The target is the chemotaxis protein CheW from Halobacteriaceae, possibly a single domain of it, with the sequence: MAAVAAYQVLEFELGGKRYCVALEAVDEIVTNENEITEIPQAPAEVVGVTDLRGETTTIIDPRRALGLSTGAEAKYVVVFATDEEPIGWLIEDVSQVAAHEERALDESVATDAVNGVFKREETFSIWVDPTSIHDTALEAT

The starting binder is a nanobody (VHH) of 113 residues: QVQLQESGGGLVQPGGSLRLSCAASGTIISDYTMGWYRQAPGKERELVASILSDGKLLYAESVEGRFTISRDNVKNTLYLQMNSLKPEDTAMYYCRDGYTKSWGQGTQVTVSS

Predicted structure:
């Protein structure tokens, strides 16, 4: 009960704003150096697939899922483990790992893809639910 | 098979310094994301610092400016330089290979007067 009071998150940049996902969902972070093969008729947020060390990984641009501009270079890929193939997100930059207290969470702005916003004195971090984004992307045909 | 051996922990006074080492075998640490994690009693394991294959450094907010992650590719060894240590840094520290998800056995750091 008293031992765990904070959310650990990976913070990253999309569209000039800070976003985060639960750190426990993240398998790894790699540079965006691999060739991505586009898939015909894939959902808009699916960029394609790539081979990460012998594993086929579906690449999603979360900016498309969140309605953000995709003009900025995505320098990194955040890889999430799933029950099936890994899924990677194109991320403009990675910032830090942060711990946010539960009291810092504002859920009044939640959406299907957004759990809420973590507030601090001078910063915000938009907490995104990777499962929600992945489920929506994979259901589209 | 990947093996990770941590060393360099110990008892130190607040404000002191320690340098942790993680000797790796069965992997090439420069090819992958490597990281240091810590776990205090009664708490979940948390990321302290990570170094990506391109050399990008990632720190937990609580240690930024005090800790420095680095690697020596010739020795295939990952380091964590810990300065300005505080009692809240007391924990078992673990090395992790992000590719194979392998962990070391841990090395204890205790900051106490």
């Amino acid at each position: 009960m008293a031992a765990v009071a904070a959310y650990q998150v990976l913070e990253f940049e999309l569209g000039g704003k800070r976003y985060c996902v639960a750190l426990e969902a993240v398998d790894e972070i790699v540079t965006n150096e691999n060739e991505i093969t586009e898939i015909p008729q894939a959902p808009a947020e699916v960029v394609g697939v790539t081979d990460l060390r012998g594993e086929t990984t579906t690449i999603i641009d979360p900016r498309r899922a969140l309605g953000l501009s995709t003009g900025a270079e995505a320098k990194y890929v955040v890889v999430f483990a799933t029950d099936e193939e890994p899924i990677g997100w194109l991320i403009e930059d990675v910032s830090q790992v942060a711990a946010h207290e539960e009291r810092a969470l504002d859920e009044s702005v939640a959406t299907d893809a957004v759990n809420g916003v973590f507030k601090r004195e001078e910063t915000f971090s938009i907490w995104v639910d990777p499962t929600s984004i992945h489920d929506t992307a994979l259901e589209a045909t | 098979q990947v093996q990770l051996q941590e060393s360099g922990g110990g008892l130190v006074q607040p404000g002191g310094s320690l340098r942790l080492s993680c000797a790796a075998s069965g992997t090439i640490i420069s090819d992958y994301t490597m990281g240091w994690y810590r776990q205090a009693p009664g708490k979940e394991r948390e990321l302290v610092a990570s170094i990506l294959s391109d050399g990008k450094l990632l720190y937990a907010e609580s240690v930024e400016g005090r800790f420095t992650i680095s690697r020596d590719n010739v020795k295939n060894t990952l380091y964590l330089q810990m300065n300005s240590l505080k009692p809240e840094d007391t924990a078992m520290y673990y090395c992790r290979d992000g590719y194979t998800k392998s962990w070391g056995q841990g090395t204890q750091v205790t900051v106490s007067s």

The site consists mostly of target strands, which contribute Q8, L10, D27 to I29, T31, Y76 and D93 to A99. L23 lies in a helix, and E33, R53 and R120 lie in loops. Numbering is sequential along each chain and follows no antibody scheme. None of these binders has been made or assayed, so all structures and effects on binding are predictions.

In the starting design, binder Y59 and E61 form main-chain hydrogen bonds with target V97, while binder K56 and E61 form salt bridges with target D93 and R120, respectively. Two CDR2 leucines add nonpolar contact, L52 with target I29 and Y76, and L58 with target L10, Q96 and V97. Each round mutates the best design so far, called the reference, and is judged against it.

Round 1 introduces S53R in CDR2, which is flagged as a possible gain in predicted affinity. The serine only grazes target T31, whereas the long, positively charged arginine reaches target E33 and forms a salt bridge. That contact is the visible difference, although it need not be the cause of the gain. S53R enters the reference.

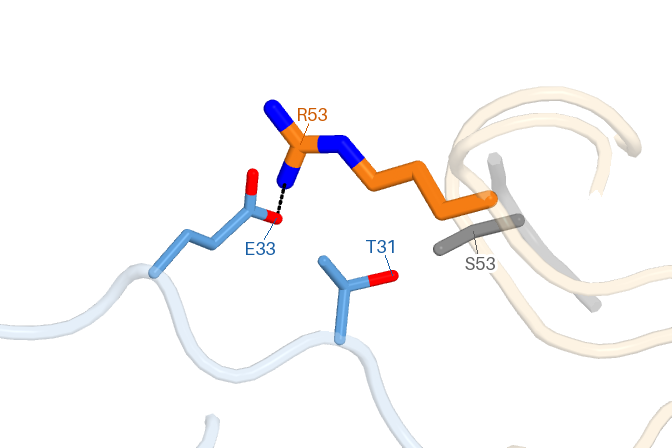
Close-up of S53R beside target T31 and E33, with the old side chain in gray, the new one in orange and target residues in blue. Throughout, dashed lines are the polar contacts of just the one model drawn; the description keeps to bonds found in a majority of the models.

With Y32Q in round 2, the modelled hold of the binder on the target is essentially unchanged. The CDR1 tyrosine rests against target R53, and the glutamine finds no lasting partner. This aromatic contact therefore appears dispensable, and the reference stays as it is.

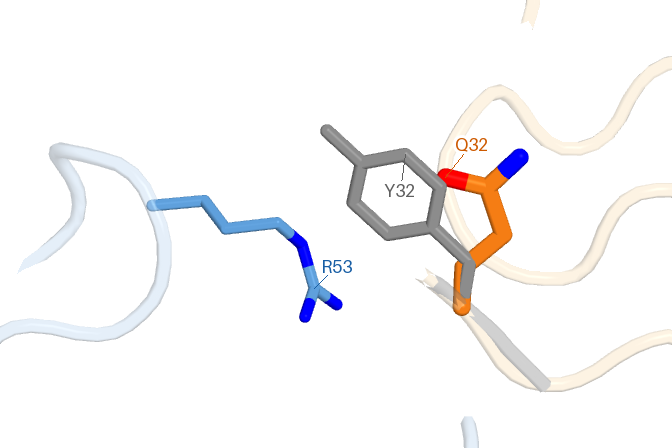
Close-up of Y32Q with target R53.

Round 3 makes the CDR2 mutation L52Y, and the predicted interaction is severely undermined. The leucine lies against target I29 and Y76; the tyrosine keeps I29 but exchanges Y76 for E28. Binder Y32 also loses target R53, and binder D54 loses target T31. The larger ring probably cannot fit in the leucine's place without displacing the binder, and L52 is retained.

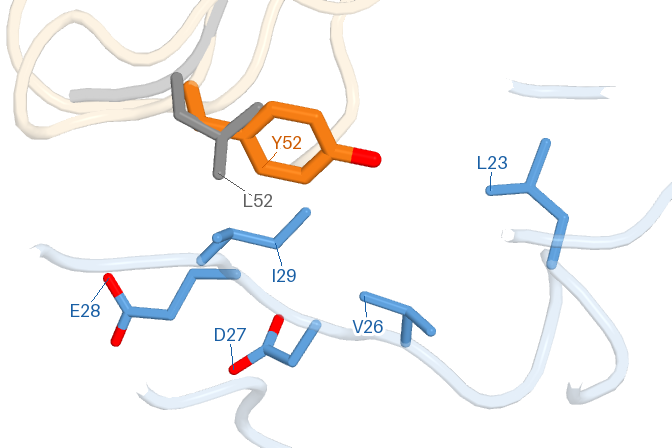
L52Y, with the old binder laid onto the new pose, near target L23 and V26 to I29.

In round 4, the computed verdict on L52D is greatly reduced binding. The variant has no reliably placed complex, so its contacts cannot be read. A short, charged side chain is presumably a poor substitute for leucine against the nonpolar surfaces of target I29 and Y76. The mutation is discarded.

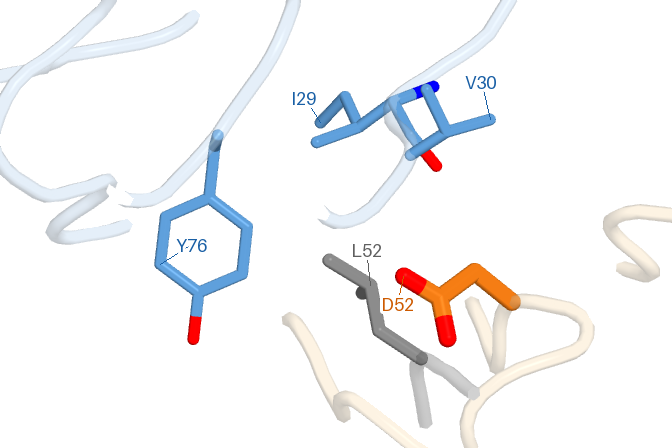
Close-up of L52D with target I29, V30 and Y76.

T33Q, made in CDR1 in round 5, is expected to improve binding. Threonine and glutamine both hydrogen-bond to the backbone of target I29, and the differences arise elsewhere. Binder L47 gains a backbone hydrogen bond to target Q8 and contact with target L23, and binder K101 meets target D27, while binder D54 leaves target T31. The longer side chain may preserve its bond while letting the rest of the binder settle more favorably. The reference becomes S53R+T33Q.

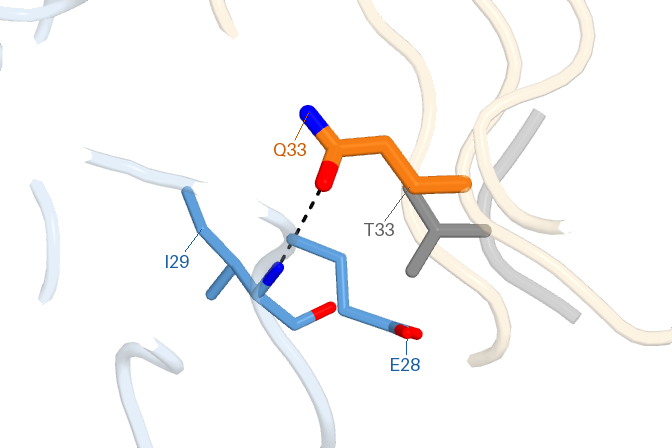
Close-up of T33Q with target E28 and I29.

In round 6, the binding prediction for R53N is no appreciable change. The salt bridge to target E33 gives way to a hydrogen bond with target T31, which binder D54 also touches again. Either the new contacts compensate or the salt bridge contributes little. The reference keeps its arginine.

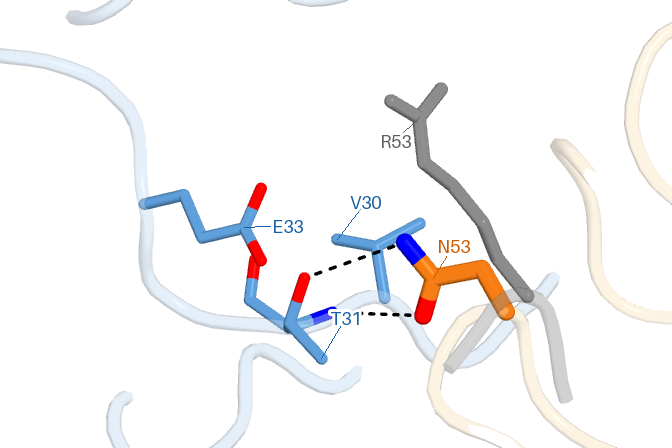
Binder mutation R53N with target V30, T31 and E33.

Round 7 introduces L58P in CDR2, which is flagged as a possible large loss of predicted affinity. In the current reference the leucine sits against target V94, while the proline variant yields no dependable binding mode. Proline restricts the backbone and lacks an amide hydrogen, so besides removing the leucine contact it may disturb the adjacent pairing of binder Y59 with target V97. L58 stays.

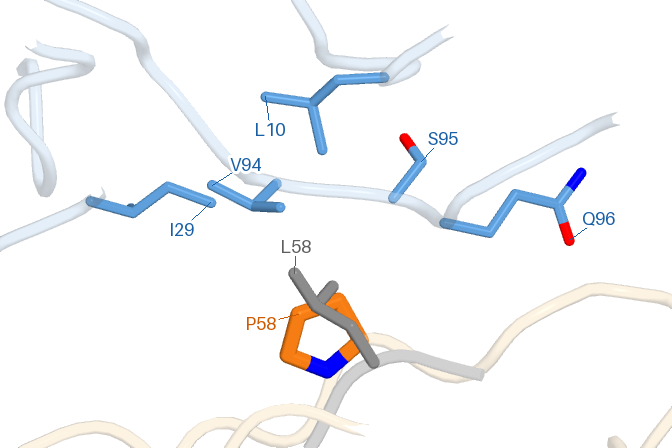
Close-up of L58P with target L10, I29 and V94 to Q96.

With G98Y in round 8, the binder's predicted hold on the target tightens. The CDR3 glycine scarcely reaches target D27 and E28, whereas the tyrosine lies against E28. Binder D54 regains target T31, although packing is lost between binder E61 and target Q96 and between binder K101 and target D27. The ring plausibly covers surface that glycine leaves open. The reference becomes S53R+T33Q+G98Y.

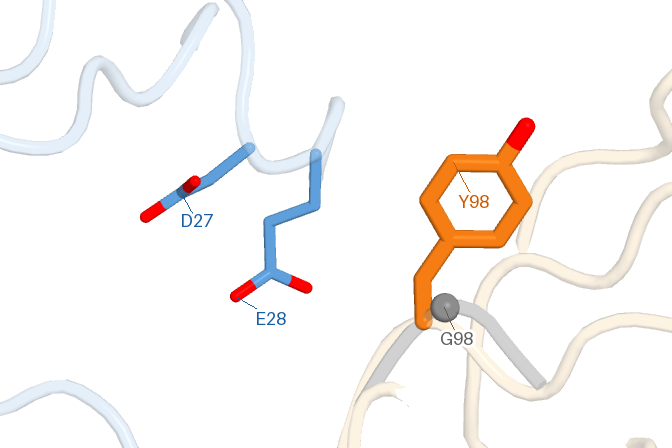
Close-up of G98Y with target D27 and E28.

Round 9 makes the neighboring CDR3 mutation Y99G, and the computed interaction is largely undisturbed. The tyrosine leans on target R53, which glycine only brushes, and binder D54 loses target T31. As with binder Y32, a ring against this target arginine seems to add little. The mutation is not carried forward.

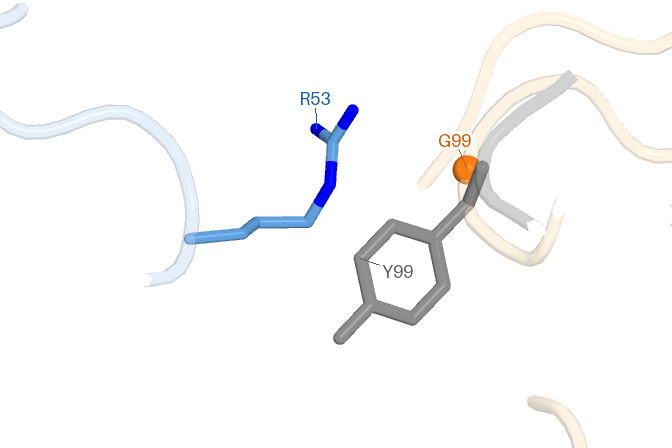
Close-up of Y99G with target R53.

In round 10, the modelled verdict on Y99A is roughly unchanged binding. Alanine still contacts target R53, and binder E61 gains contact with target A98. A methyl group apparently serves as well as the whole ring here, and the reference stands.

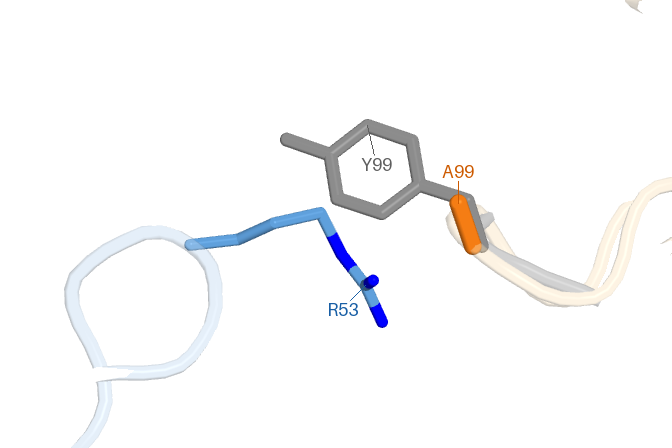
Close-up of Y99A with target R53.

R53G, in round 11, is expected to leave binding much as it is. Glycine gives up the salt bridge with target E33 and makes no stable contact of its own, and binder D54 again parts from target T31. The salt bridge thus appears unnecessary in this reference, and the contacts do not explain the earlier advantage of arginine over serine. The reference is unaltered.

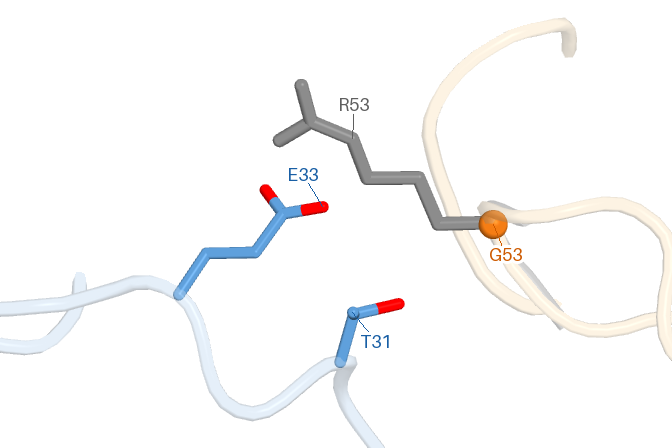
Binder mutation R53G with target T31 and E33.

In round 12, the binding prediction for L58R is a large loss. The leucine contacts target V94, but with arginine the binder cannot be placed with confidence. A long, charged side chain is probably hard to accommodate in the largely nonpolar surroundings of target L10, I29 and V94. The mutation is rejected.

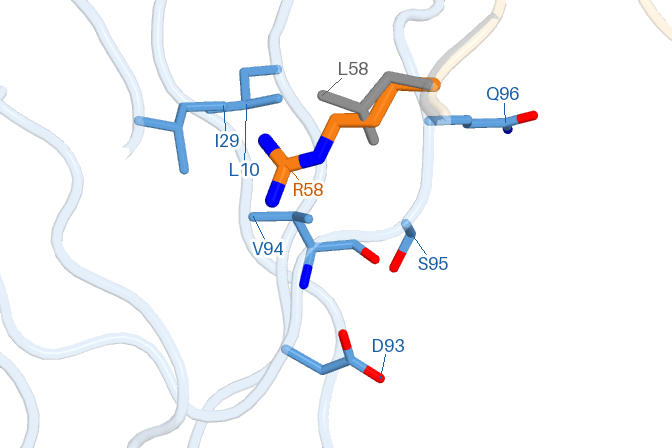
L58R, with the variant laid onto the earlier design's pose, near target L10, I29 and D93 to Q96.

Round 13 introduces L58T, which is flagged as a possible steep drop in predicted affinity. Threonine keeps the contact with target V94 and adds target Q96, which binder E61 also regains, so the contacts alone do not account for the loss. The smaller, more polar, β-branched residue may fill the space less well than leucine, which remains in the reference.

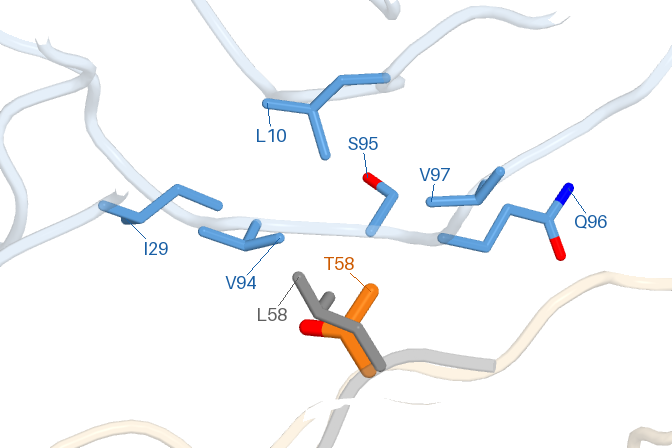
Close-up of L58T with target L10, I29 and V94 to V97.

With Y98F in round 14, the computed hold on the target is about the same. Phenylalanine lies against target E28 as tyrosine does, and binder E61 picks up target A98. Because the two side chains differ only by a hydroxyl, the benefit at this position probably comes from the ring. Tyrosine is kept.

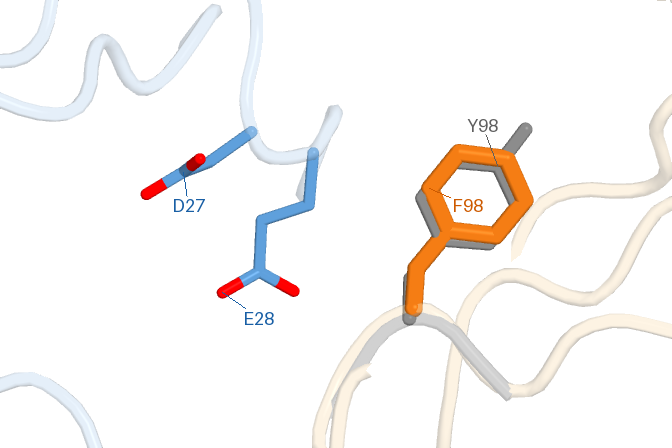
Close-up of Y98F with target D27 and E28.

Round 15 makes the mutation R53H, and the predicted interaction is essentially undisturbed. Histidine only skims target T31 and E33, and the salt bridge disappears. This agrees with the asparagine and glycine variants in suggesting a tolerant position, and the reference does not change.

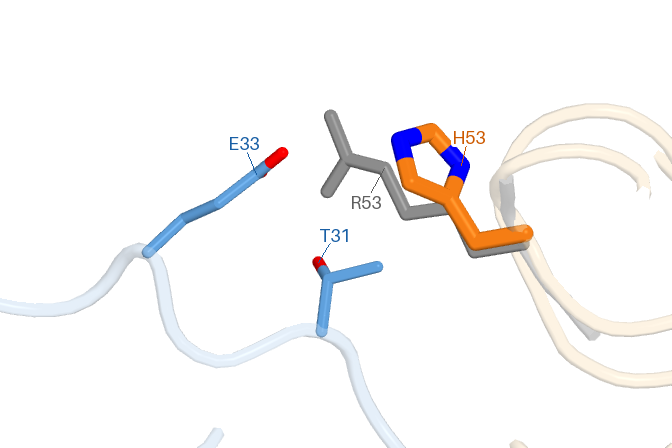
Binder mutation R53H with target T31 and E33.

In round 16, the computed verdict on Q33N is sharply reduced binding. The glutamine hydrogen-bonds to the backbone of target I29, whereas the asparagine variant gives no trustworthy complex. Asparagine offers the same amide on a chain one methylene shorter, which suggests that reach matters as well as the functional group. Binder Q33 is retained.

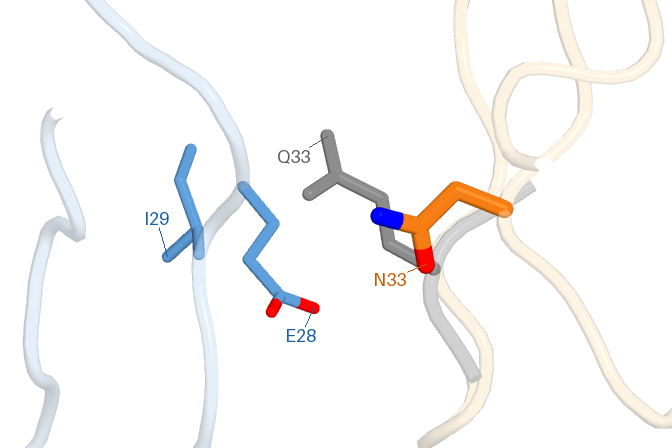
Close-up of Q33N with target E28 and I29.

L52I, in round 17, is expected to leave binding about where it is. Isoleucine preserves the contacts with target I29 and Y76, and binder Q33 gains packing against I29. Set beside the tyrosine and aspartate variants, this points to a need for a medium-sized aliphatic residue, with some freedom in its branching. The reference keeps leucine.

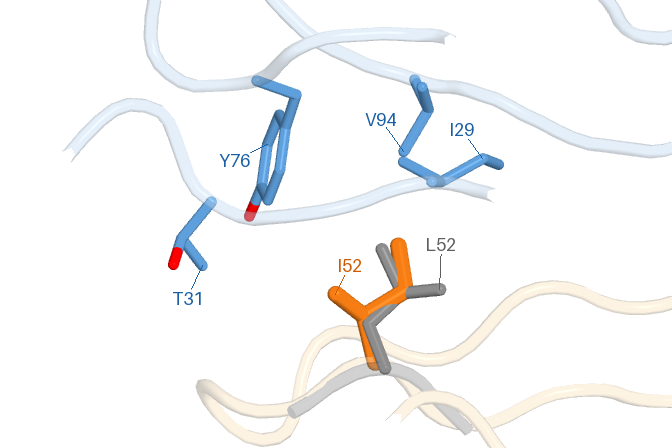
Close-up of L52I with target I29, T31, Y76 and V94.

In round 18, the binding prediction for the reversion Q33T is a large loss. Threonine still bonds to the backbone of target I29, but binder L58 shifts from target V94 to V97, and binder E61 returns to target Q96. The hydrogen bond alone seems insufficient, and the length of glutamine may govern how the binder is seated. The reversion is not adopted.

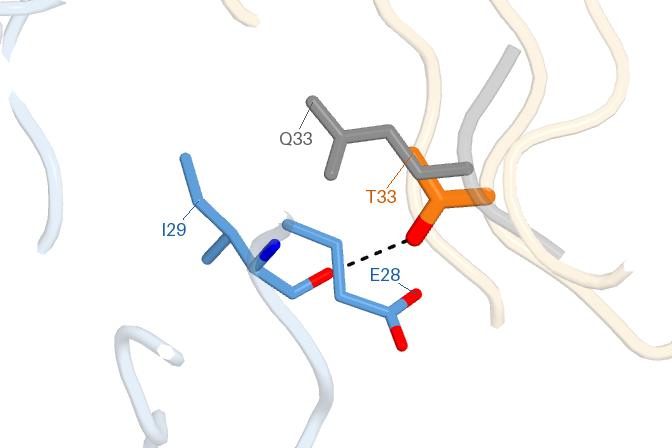
Close-up of Q33T with target E28 and I29.

The best design overall is S53R+T33Q+G98Y, which has a confidently modelled interface and is predicted to bind far better than the starting nanobody. Its sequence is: QVQLQESGGGLVQPGGSLRLSCAASGTIISDYQMGWYRQAPGKERELVASILRDGKLLYAESVEGRFTISRDNVKNTLYLQMNSLKPEDTAMYYCRDYYTKSWGQGTQVTVSS

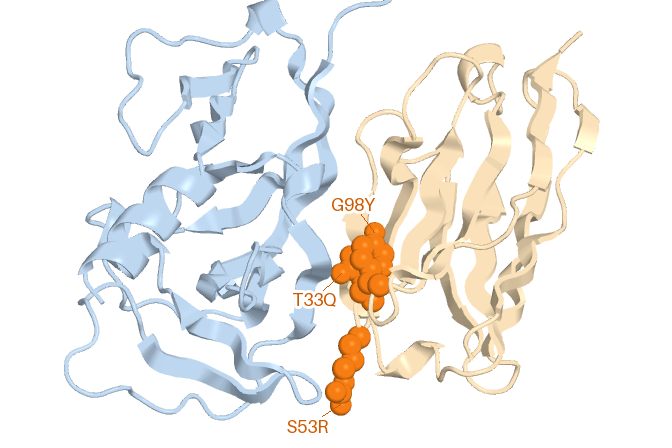
The whole final complex, with the target in pale blue, the binder in pale orange and the side chains of S53R+T33Q+G98Y as orange spheres.

Against this face of CheW, the predictions favor a binder that pairs its backbone with target V97 and sets well-fitted aliphatic side chains on the nearby strands. Binder position 52 suits leucine or isoleucine against target I29 and Y76, and position 58 suits leucine against target V94. Glutamine is preferred at binder position 33, bonded to the backbone of target I29, and an aromatic ring at position 98, against target E28. The final model also has salt bridges from binder K56, E61 and K101 to target D93, R120 and D27, respectively, though no mutation tests them.

Binder positions 32 and 99 tolerate the replacements tried, and at position 53 arginine is favored over serine but roughly matched by asparagine, glycine and histidine. The changes to avoid, according to the predictions, are a bulky ring or a negative charge at binder position 52, proline, arginine or threonine at 58, and the shorter threonine or asparagine at 33.